Replacements in an antibody Fv against a Nitrospirota RNA-binding protein

Target, an RNA-binding protein from Nitrospirota: MCDLKAYVRKNGSEREELLLESVNQVRSEGDEVILRNLFGEEVRVRGLVREVSLVKSRLVVEQV

Starting Fv (H: heavy, L: light, each numbered sequentially; target residues carry no prefix): VH: EVKLLESGGGLVQPGGSQKLSCAASGFDFGDSSMSWVRQAPGKGLEWIGEIKPDGNEINYTPSLKDKFIISRDNAKNTLYLQMSKVRSEDTALYYCARTISSVIRYWGQGTTLTVSS VL: DIVMTQAAFSNPVTLGTSASISCRSSKSLLDDDGNNYLYWYLQKPGQSPQLLIYQAEIFYSGVPDRFSSSGSGTDFTLRISRVEAEDVGVYYCAQGVDGPQTFGGGTKLEIK

Co-folded model of the target and the binder:
């Protein structure tokens, strides 16, 4: 069962910041990524999904 | 699901002491920074302070530092605010908050402290 | 301390029209990493505050596309097109750059 921590990173930056926990849905709408967790919380960020690791239980959105 | 429930408010006389509690569930409390924020009636939000996950670093709004003591009990998943020498200006709704990446992300419902003669 | 300034009330708006809420900081919130450490919270009547916007541009909690955020450095604006009844409440800006996190005084969104 996917239960991911979603991080954001600015393009060219090493720093990742946690935006949302328990993420189980990811979709794209235009130039935005929409993240939703098990509890119905949602985050909308302009960017691209750059990493998804089920082994590490994480995903990264690179912000544009 | 993150849940934060404050308790311990009520009526206190000026000069008195009070200890507020916040019961936390739905996340790894021991890995989270926690904060207290208050809101006087009809007024805005005032950050009180933050305590790091292991309890070894506590940061306060400077004007409140000698008056309020933040602590935590990670075995009980509980955050505390000890207040001393309270005054009428301390009448407020007190919020427990979970901080992620140095930003308050989740708020409890608050508990009201009323300081009255 | 960084002082965050907001007007206490927005201009009253008719449902379905636009509203703008301004926030000014006493010091630049733009960091060397290119991010503005400016956050918007909404407190609906009788409720706790909730985070709406992270670092001036990332939107939380199902905030609809009719909300937009602009500004950089010291001047920031939250704009709501097509205001709906559920948008009523007090909007706070807050900084996360330096020292204790500080909040603006809040701006109450008023509907005619």

All structures and binding outcomes here are computed predictions, and none comes from an assay.

The first mutant is H:I100L/L:E57D/L:F59Y/L:S61N. In CDR-H3, H:Ile100 packs on Leu18. In CDR-L2, L:Glu57 forms a salt bridge with Lys10 and a hydrogen bond with Gln63, L:Phe59 lies against Arg44 and pairs with its backbone, and L:Ser61 pairs with the backbone of Glu42. Predicted binding to the target after these replacements: improved. The mutant becomes the baseline. The new residues keep the same contacts, while H:Ser101 gains a hydrogen bond to the Leu18 backbone and L:Gln55 one to Lys10. These conservative changes may let the loops settle more closely, though none can be credited alone.

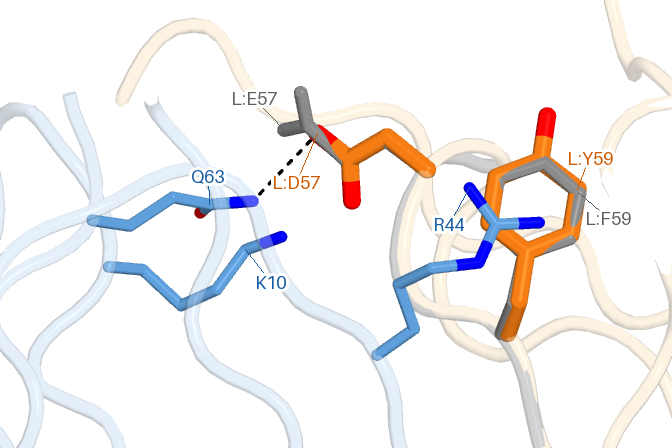
L:F59Y and L:E57D beside target Lys10, Arg44 and Gln63, with old side chains gray, new ones orange and target residues blue. Each close-up shows one of several predicted models, with close polar atoms joined by dashes; the description keeps to bonds found in a majority of the models.

Next is H:L100I/L:Y59L, at the residues resting on Leu18 and Arg44. As far as predicted binding goes, the pair is strongly detrimental, and the baseline stays. No reliable pose emerges. Isoleucine was workable at H:100 in the starting design, which casts some suspicion on L:Leu59: it lacks the flat ring that can lie along an arginine side chain.

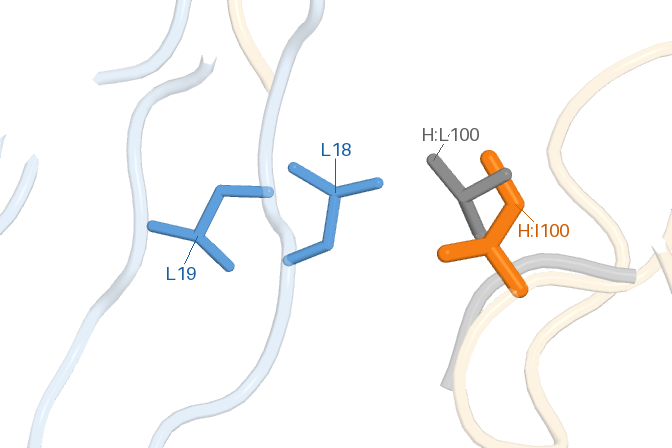
H:L100I near target Leu18 and Leu19, with the mutant laid onto the earlier design's pose.

H:L100I/L:Y60F combines the same reversion beside Leu18 with a replacement of L:Tyr60, a CDR-L2 residue that packs on Leu19 and Val43 and hydrogen bonds to the Leu19 backbone. Built from the baseline, this mutant is predicted to be much the weaker binder, and it is dropped. Again the model cannot place the Fv with confidence. Phenylalanine keeps a rigid ring without the hydroxyl that may anchor it, but isoleucine at H:100 could also suit the revised interface poorly.

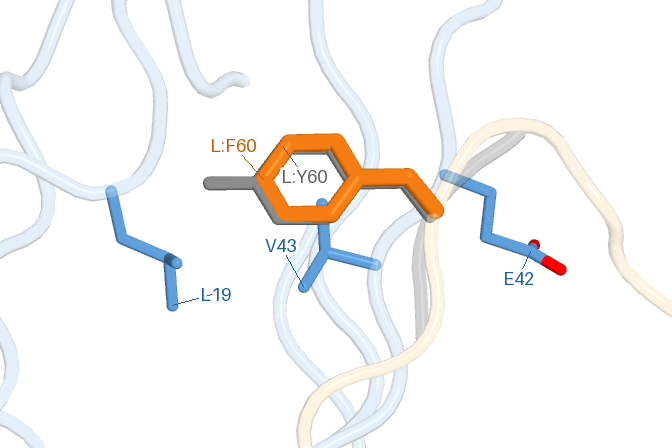
L:Y60F beside target Leu19, Glu42 and Val43.

H:R98E/H:R105Y replaces two CDR-H3 arginines. H:Arg98 forms a salt bridge with Glu21, and H:Arg105 with Glu41. I'd call the pair a heavy loser for predicted binding, so the baseline holds. The complex has no dependable pose. Both positive charges facing this acidic patch are gone, and H:Glu98 would probably repel Glu21.

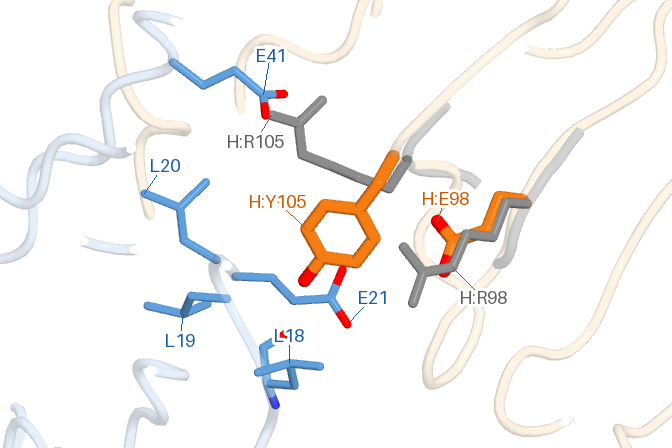
H:R105Y and H:R98E near target Leu20, Glu21 and Glu41, with the mutant laid onto the earlier design's pose.

The binder is next altered by H:R105K/H:Y106R. Both old residues engage Glu41, H:Arg105 through its charge and H:Tyr106 through packing and a hydrogen bond. The predicted grip on the target is greatly loosened, and neither replacement is kept. H:Lys105 preserves the salt bridge, but H:Arg106 hardly reaches Glu41. Elsewhere, H:Arg98 gains a bridge to Glu41 and L:Asp32 one to Arg15, and H:Phe27 takes over Phe39 from H:Glu1. The hydrogen bonds from H:Ser101 to Leu18 and from L:Tyr54 to Glu17 disappear. Extra charge pairing seems a poor substitute for the original fit.

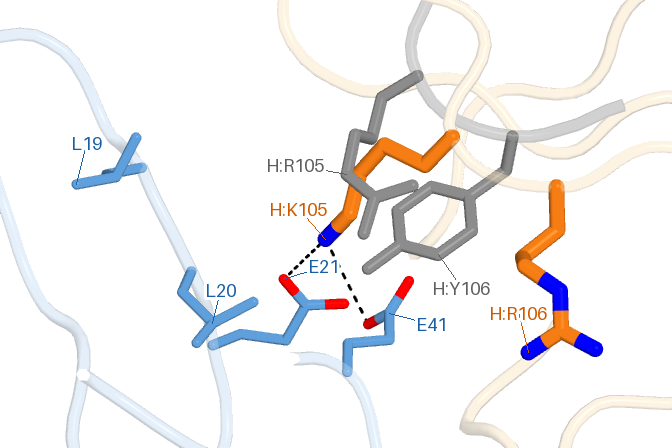
H:R105K and H:Y106R near target Leu20, Glu21 and Glu41.

L:D57S/L:I58K returns to CDR-L2, where L:Asp57 holds Lys10 and Gln63, and L:Ile58 nestles among Val8, Leu19 and Val45. Predicted binding after this pair: sharply reduced. The baseline is unchanged. With no trustworthy pose, the reason rests on chemistry: serine cannot balance the charge of Lys10, and lysine would bring another positive charge into a hydrophobic patch nearby.

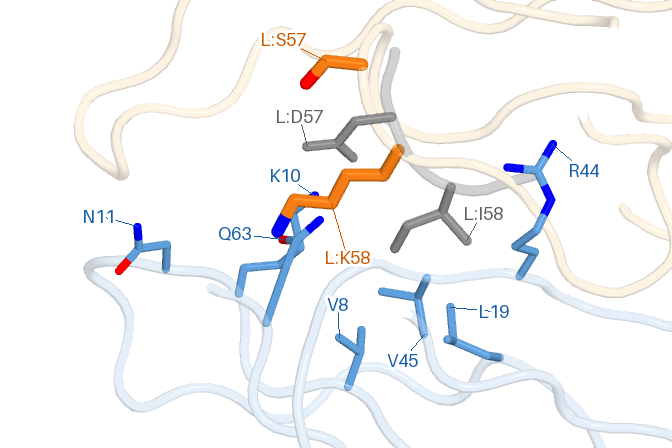
L:I58K and L:D57S near target Val8, Lys10, Leu19, Val45 and Gln63, with the mutant laid onto the earlier design's pose.

In L:N35D/L:Y60L, the first replacement falls on L:Asn35 of CDR-L1, which packs on Lys10 and hydrogen bonds to the Asn11 backbone. The second removes the tyrosine lying on Leu19 and Val43. For predicted binding, the pair is detrimental, and it is set aside. The Fv adopts a different pose, in which L:Asp35 has no lasting target contact and L:Leu60 only grazes Glu17 and Leu18. Aspartate lacks the amide hydrogen bond donor of asparagine, and branched leucine may fit poorly against Val43; either could encourage the shift.

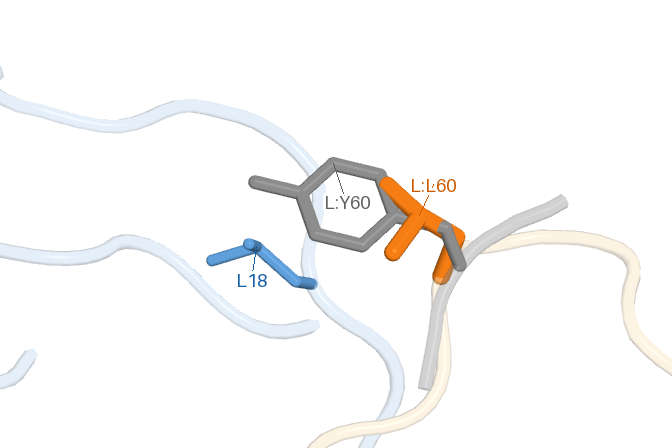
L:Y60L near target Leu18, with the old binder laid onto the new pose.

H:I104V/L:A56G trims one residue in CDR-H3 and one in CDR-L2, neither in steady contact with the target. Compared with the baseline it comes from, this mutant is the stronger binder in the prediction, and it becomes the new baseline. H:Val104 and L:Gly56 make no steady contact either, so the contacts do not explain the gain. Smaller residues might ease the shaping of the neighboring binding loops.

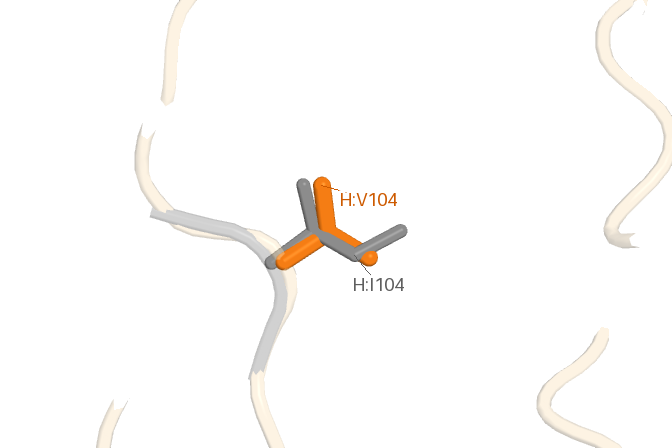
H:I104V, with no target residue close enough to be drawn.

H:D28T/H:K52N removes a charge from each of CDR-H1 and CDR-H2, again at positions without steady target contact. I'd call it a loser for predicted binding, and it is not carried forward. The new residues also stay off the target, leaving no contact to account for the decline.

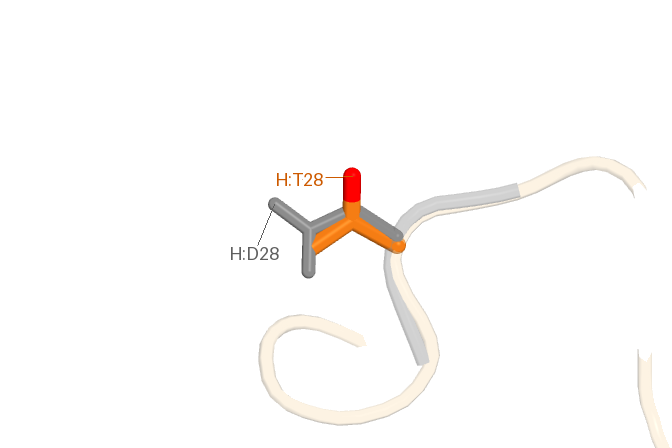
H:D28T, with no target residue near enough to appear.

H:R98G/L:Y54N alters the salt bridge partner of Glu21 together with L:Tyr54, a framework residue that packs on Leu19 and hydrogen bonds to Glu17. The modelled grip is loosened by a large margin, and the baseline remains. H:Gly98 makes no steady contact, and L:Asn54 just brushes Glu17 and Leu19. H:Ser101 gains packing on Glu17, but H:Glu1 leaves Phe39 and L:Tyr60 loses its bond to the Leu19 backbone. Both new residues appear too small to span the gaps their predecessors filled.

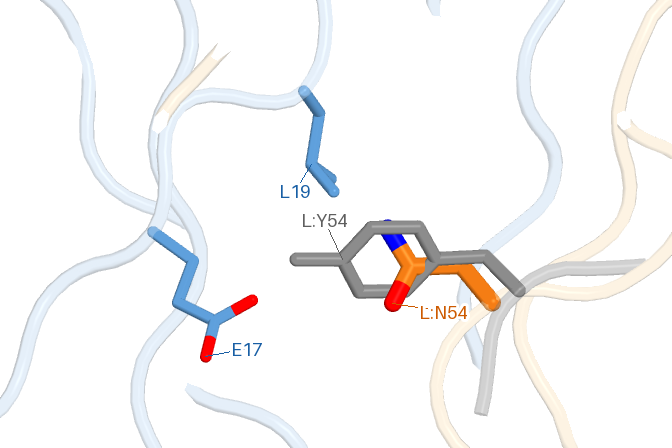
L:Y54N beside target Glu17 and Leu19.

The next mutant is H:T99E/L:Y60M. H:Thr99, in CDR-H3, has no steady target contact, while L:Tyr60 in this baseline packs on Val43 and bonds to the Leu19 backbone. Predicted binding after the pair: improved. Both replacements join the baseline. H:Glu99 stays clear of the target. L:Met60 keeps the packing on Val43 and gives up the hydrogen bond, and L:Gly62 gains backbone pairing with Glu42. Flexible, unbranched methionine may let this stretch lie closer to the target strand than tyrosine, phenylalanine or leucine does, although H:Glu99 could contribute indirectly.

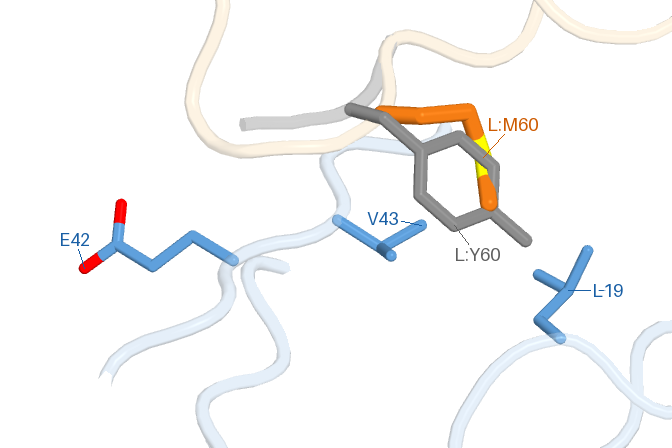
L:Y60M beside target Leu19, Glu42 and Val43.

L:I58L/L:N61I changes the isoleucine among Val8, Leu19 and Val45 and the asparagine whose backbone pairs with Glu42. As far as computed binding goes, it is highly detrimental, and the baseline stands. No convincing pose is found. Leucine is about as hydrophobic as isoleucine, so any cost at L:58 probably comes from shape. Alternatively, bulky, branched L:Ile61 may disturb the backbone pairing.

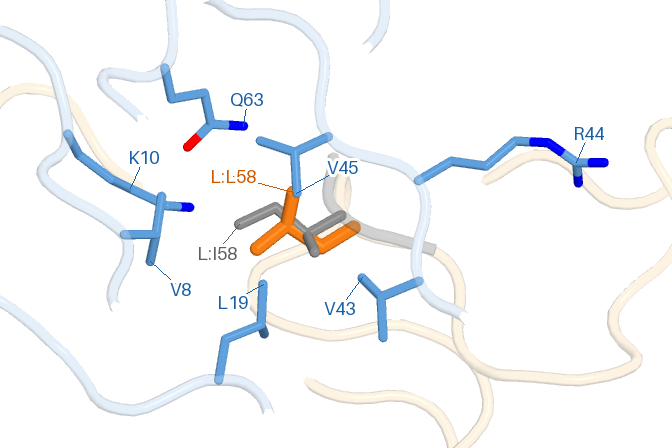
L:I58L near target Val8, Leu19, Val43 and Val45.

H:Y106F/L:Y59F removes the hydroxyls from two tyrosines, H:Tyr106 on Glu41 and L:Tyr59 on Arg44. Set against the baseline, the mutant is expected to be by far the weaker binder, and it is discarded. L:Phe59 keeps its packing and backbone pairing with Arg44, and L:Ile58 adds a contact with Gln63, but H:Phe106 scarcely meets Glu41. The lost hydrogen bond to that carboxylate is the likelier cause, though it is not tested alone.

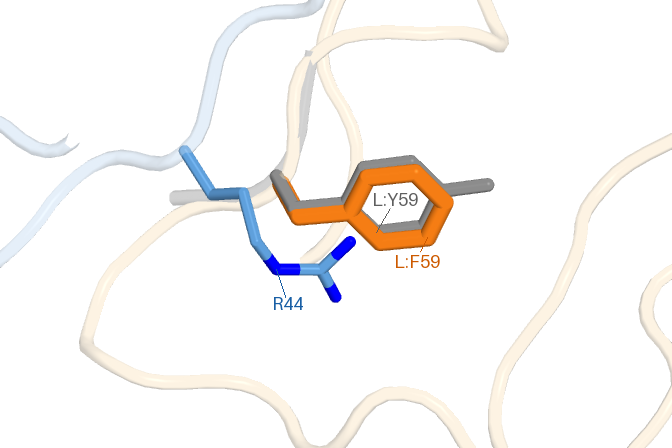
L:Y59F beside target Arg44.

H:S101N/L:N35R/L:Y54E/L:N61S spans much of the interface. H:Ser101 bonds to the Leu18 backbone, L:Asn35 touches Lys10 and Asn11, L:Tyr54 engages Glu17 and Leu19, and L:Asn61 pairs with Glu42. I'd call this set a major loser for predicted binding, and none of it is retained. The pose becomes uncertain. Like charges offer a plausible reason, since arginine would sit beside Lys10 and glutamate beside Glu17. Serine at L:61 already paired with Glu42 in the starting design and is less suspect.

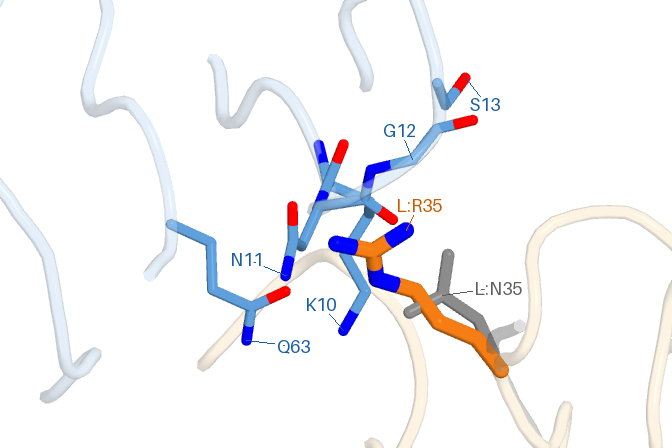
L:N35R near target Lys10, Asn11, Gly12 and Ser13, with the mutant laid onto the earlier design's pose.

H:L100Y/H:S101Q/L:D33Y/L:Y54K alters the CDR-H3 residues on Leu18, the CDR-L1 aspartate that bridges to Arg15, and the tyrosine on Glu17 and Leu19. The predicted grip is loosened severely, so the baseline is kept. H:Tyr100 spreads over Leu18, Leu19 and Leu20 and bonds to the Glu21 backbone, while H:Gln101 keeps the Leu18 bond and packs on Glu17. However, L:Tyr33 trades the salt bridge for packing on Ser13, and L:Lys54 makes only glancing contact with Leu18 and Leu19. The hydrogen bonds from L:Tyr37 to Arg15 and from L:Gln55 to Lys10 also vanish. The light chain's losses appear to outweigh the heavy chain's broader contact.

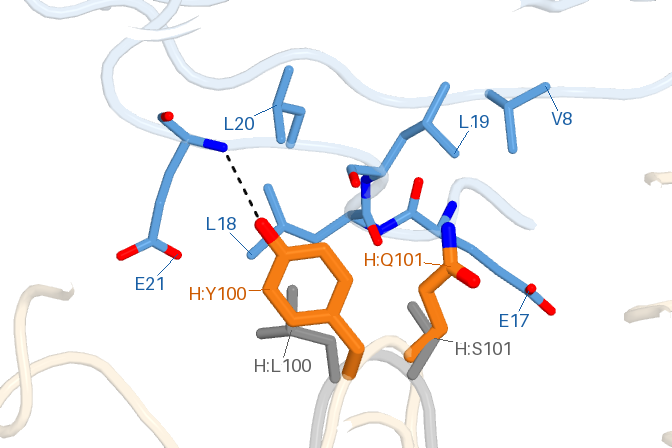
H:L100Y and H:S101Q beside target Glu17, Leu18, Leu19, Leu20 and Glu21.

The best design overall is the baseline reached with H:T99E/L:Y60M. Relative to the start it carries H:T99E/H:I100L/H:I104V and L:A56G/L:E57D/L:F59Y/L:Y60M/L:S61N. Its predicted binding is far better, and its interface is modelled with confidence.

Final Fv: VH: EVKLLESGGGLVQPGGSQKLSCAASGFDFGDSSMSWVRQAPGKGLEWIGEIKPDGNEINYTPSLKDKFIISRDNAKNTLYLQMSKVRSEDTALYYCARELSSVVRYWGQGTTLTVSS VL: DIVMTQAAFSNPVTLGTSASISCRSSKSLLDDDGNNYLYWYLQKPGQSPQLLIYQGDIYMNGVPDRFSSSGSGTDFTLRISRVEAEDVGVYYCAQGVDGPQTFGGGTKLEIK

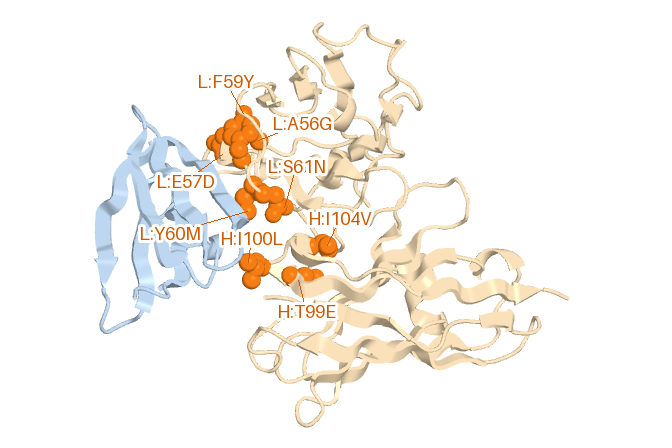
The whole final complex, with the target pale blue, the binder pale orange and side chains that differ from the start as orange spheres.

For this target, the predictions favor a light chain that runs along the Glu42 to Arg44 strand, making backbone hydrogen bonds through L:Tyr59, L:Asn61, L:Gly62 and L:Val63. The hydrophobic surface suits isoleucine at L:58 against Val8, Leu19 and Val45, flexible methionine at L:60 against Val43, and leucine at H:100 against Leu18. An aromatic ring at L:59 covers Arg44, and tyrosine at L:54 serves both Leu19 and Glu17.

Around this core, the predictions favor complementary charges: aspartates at L:33 and L:57 for Arg15 and Lys10, and arginines at H:98 and H:105 for Glu21 and Glu41. Tyrosine at H:106 adds a hydrogen bond to Glu41, while neutral, polar H:Ser101 and L:Asn35 reach the target backbone.

They disfavor like charges placed face to face, charge in the hydrophobic patch, loss of the tyrosine at L:54 or H:106, and new contacts bought at the cost of established ones. Even mild replacements at contact positions, or changes away from the target, can accompany a shift in predicted binding. Because every mutant combines replacements, these preferences for individual residues remain inferences.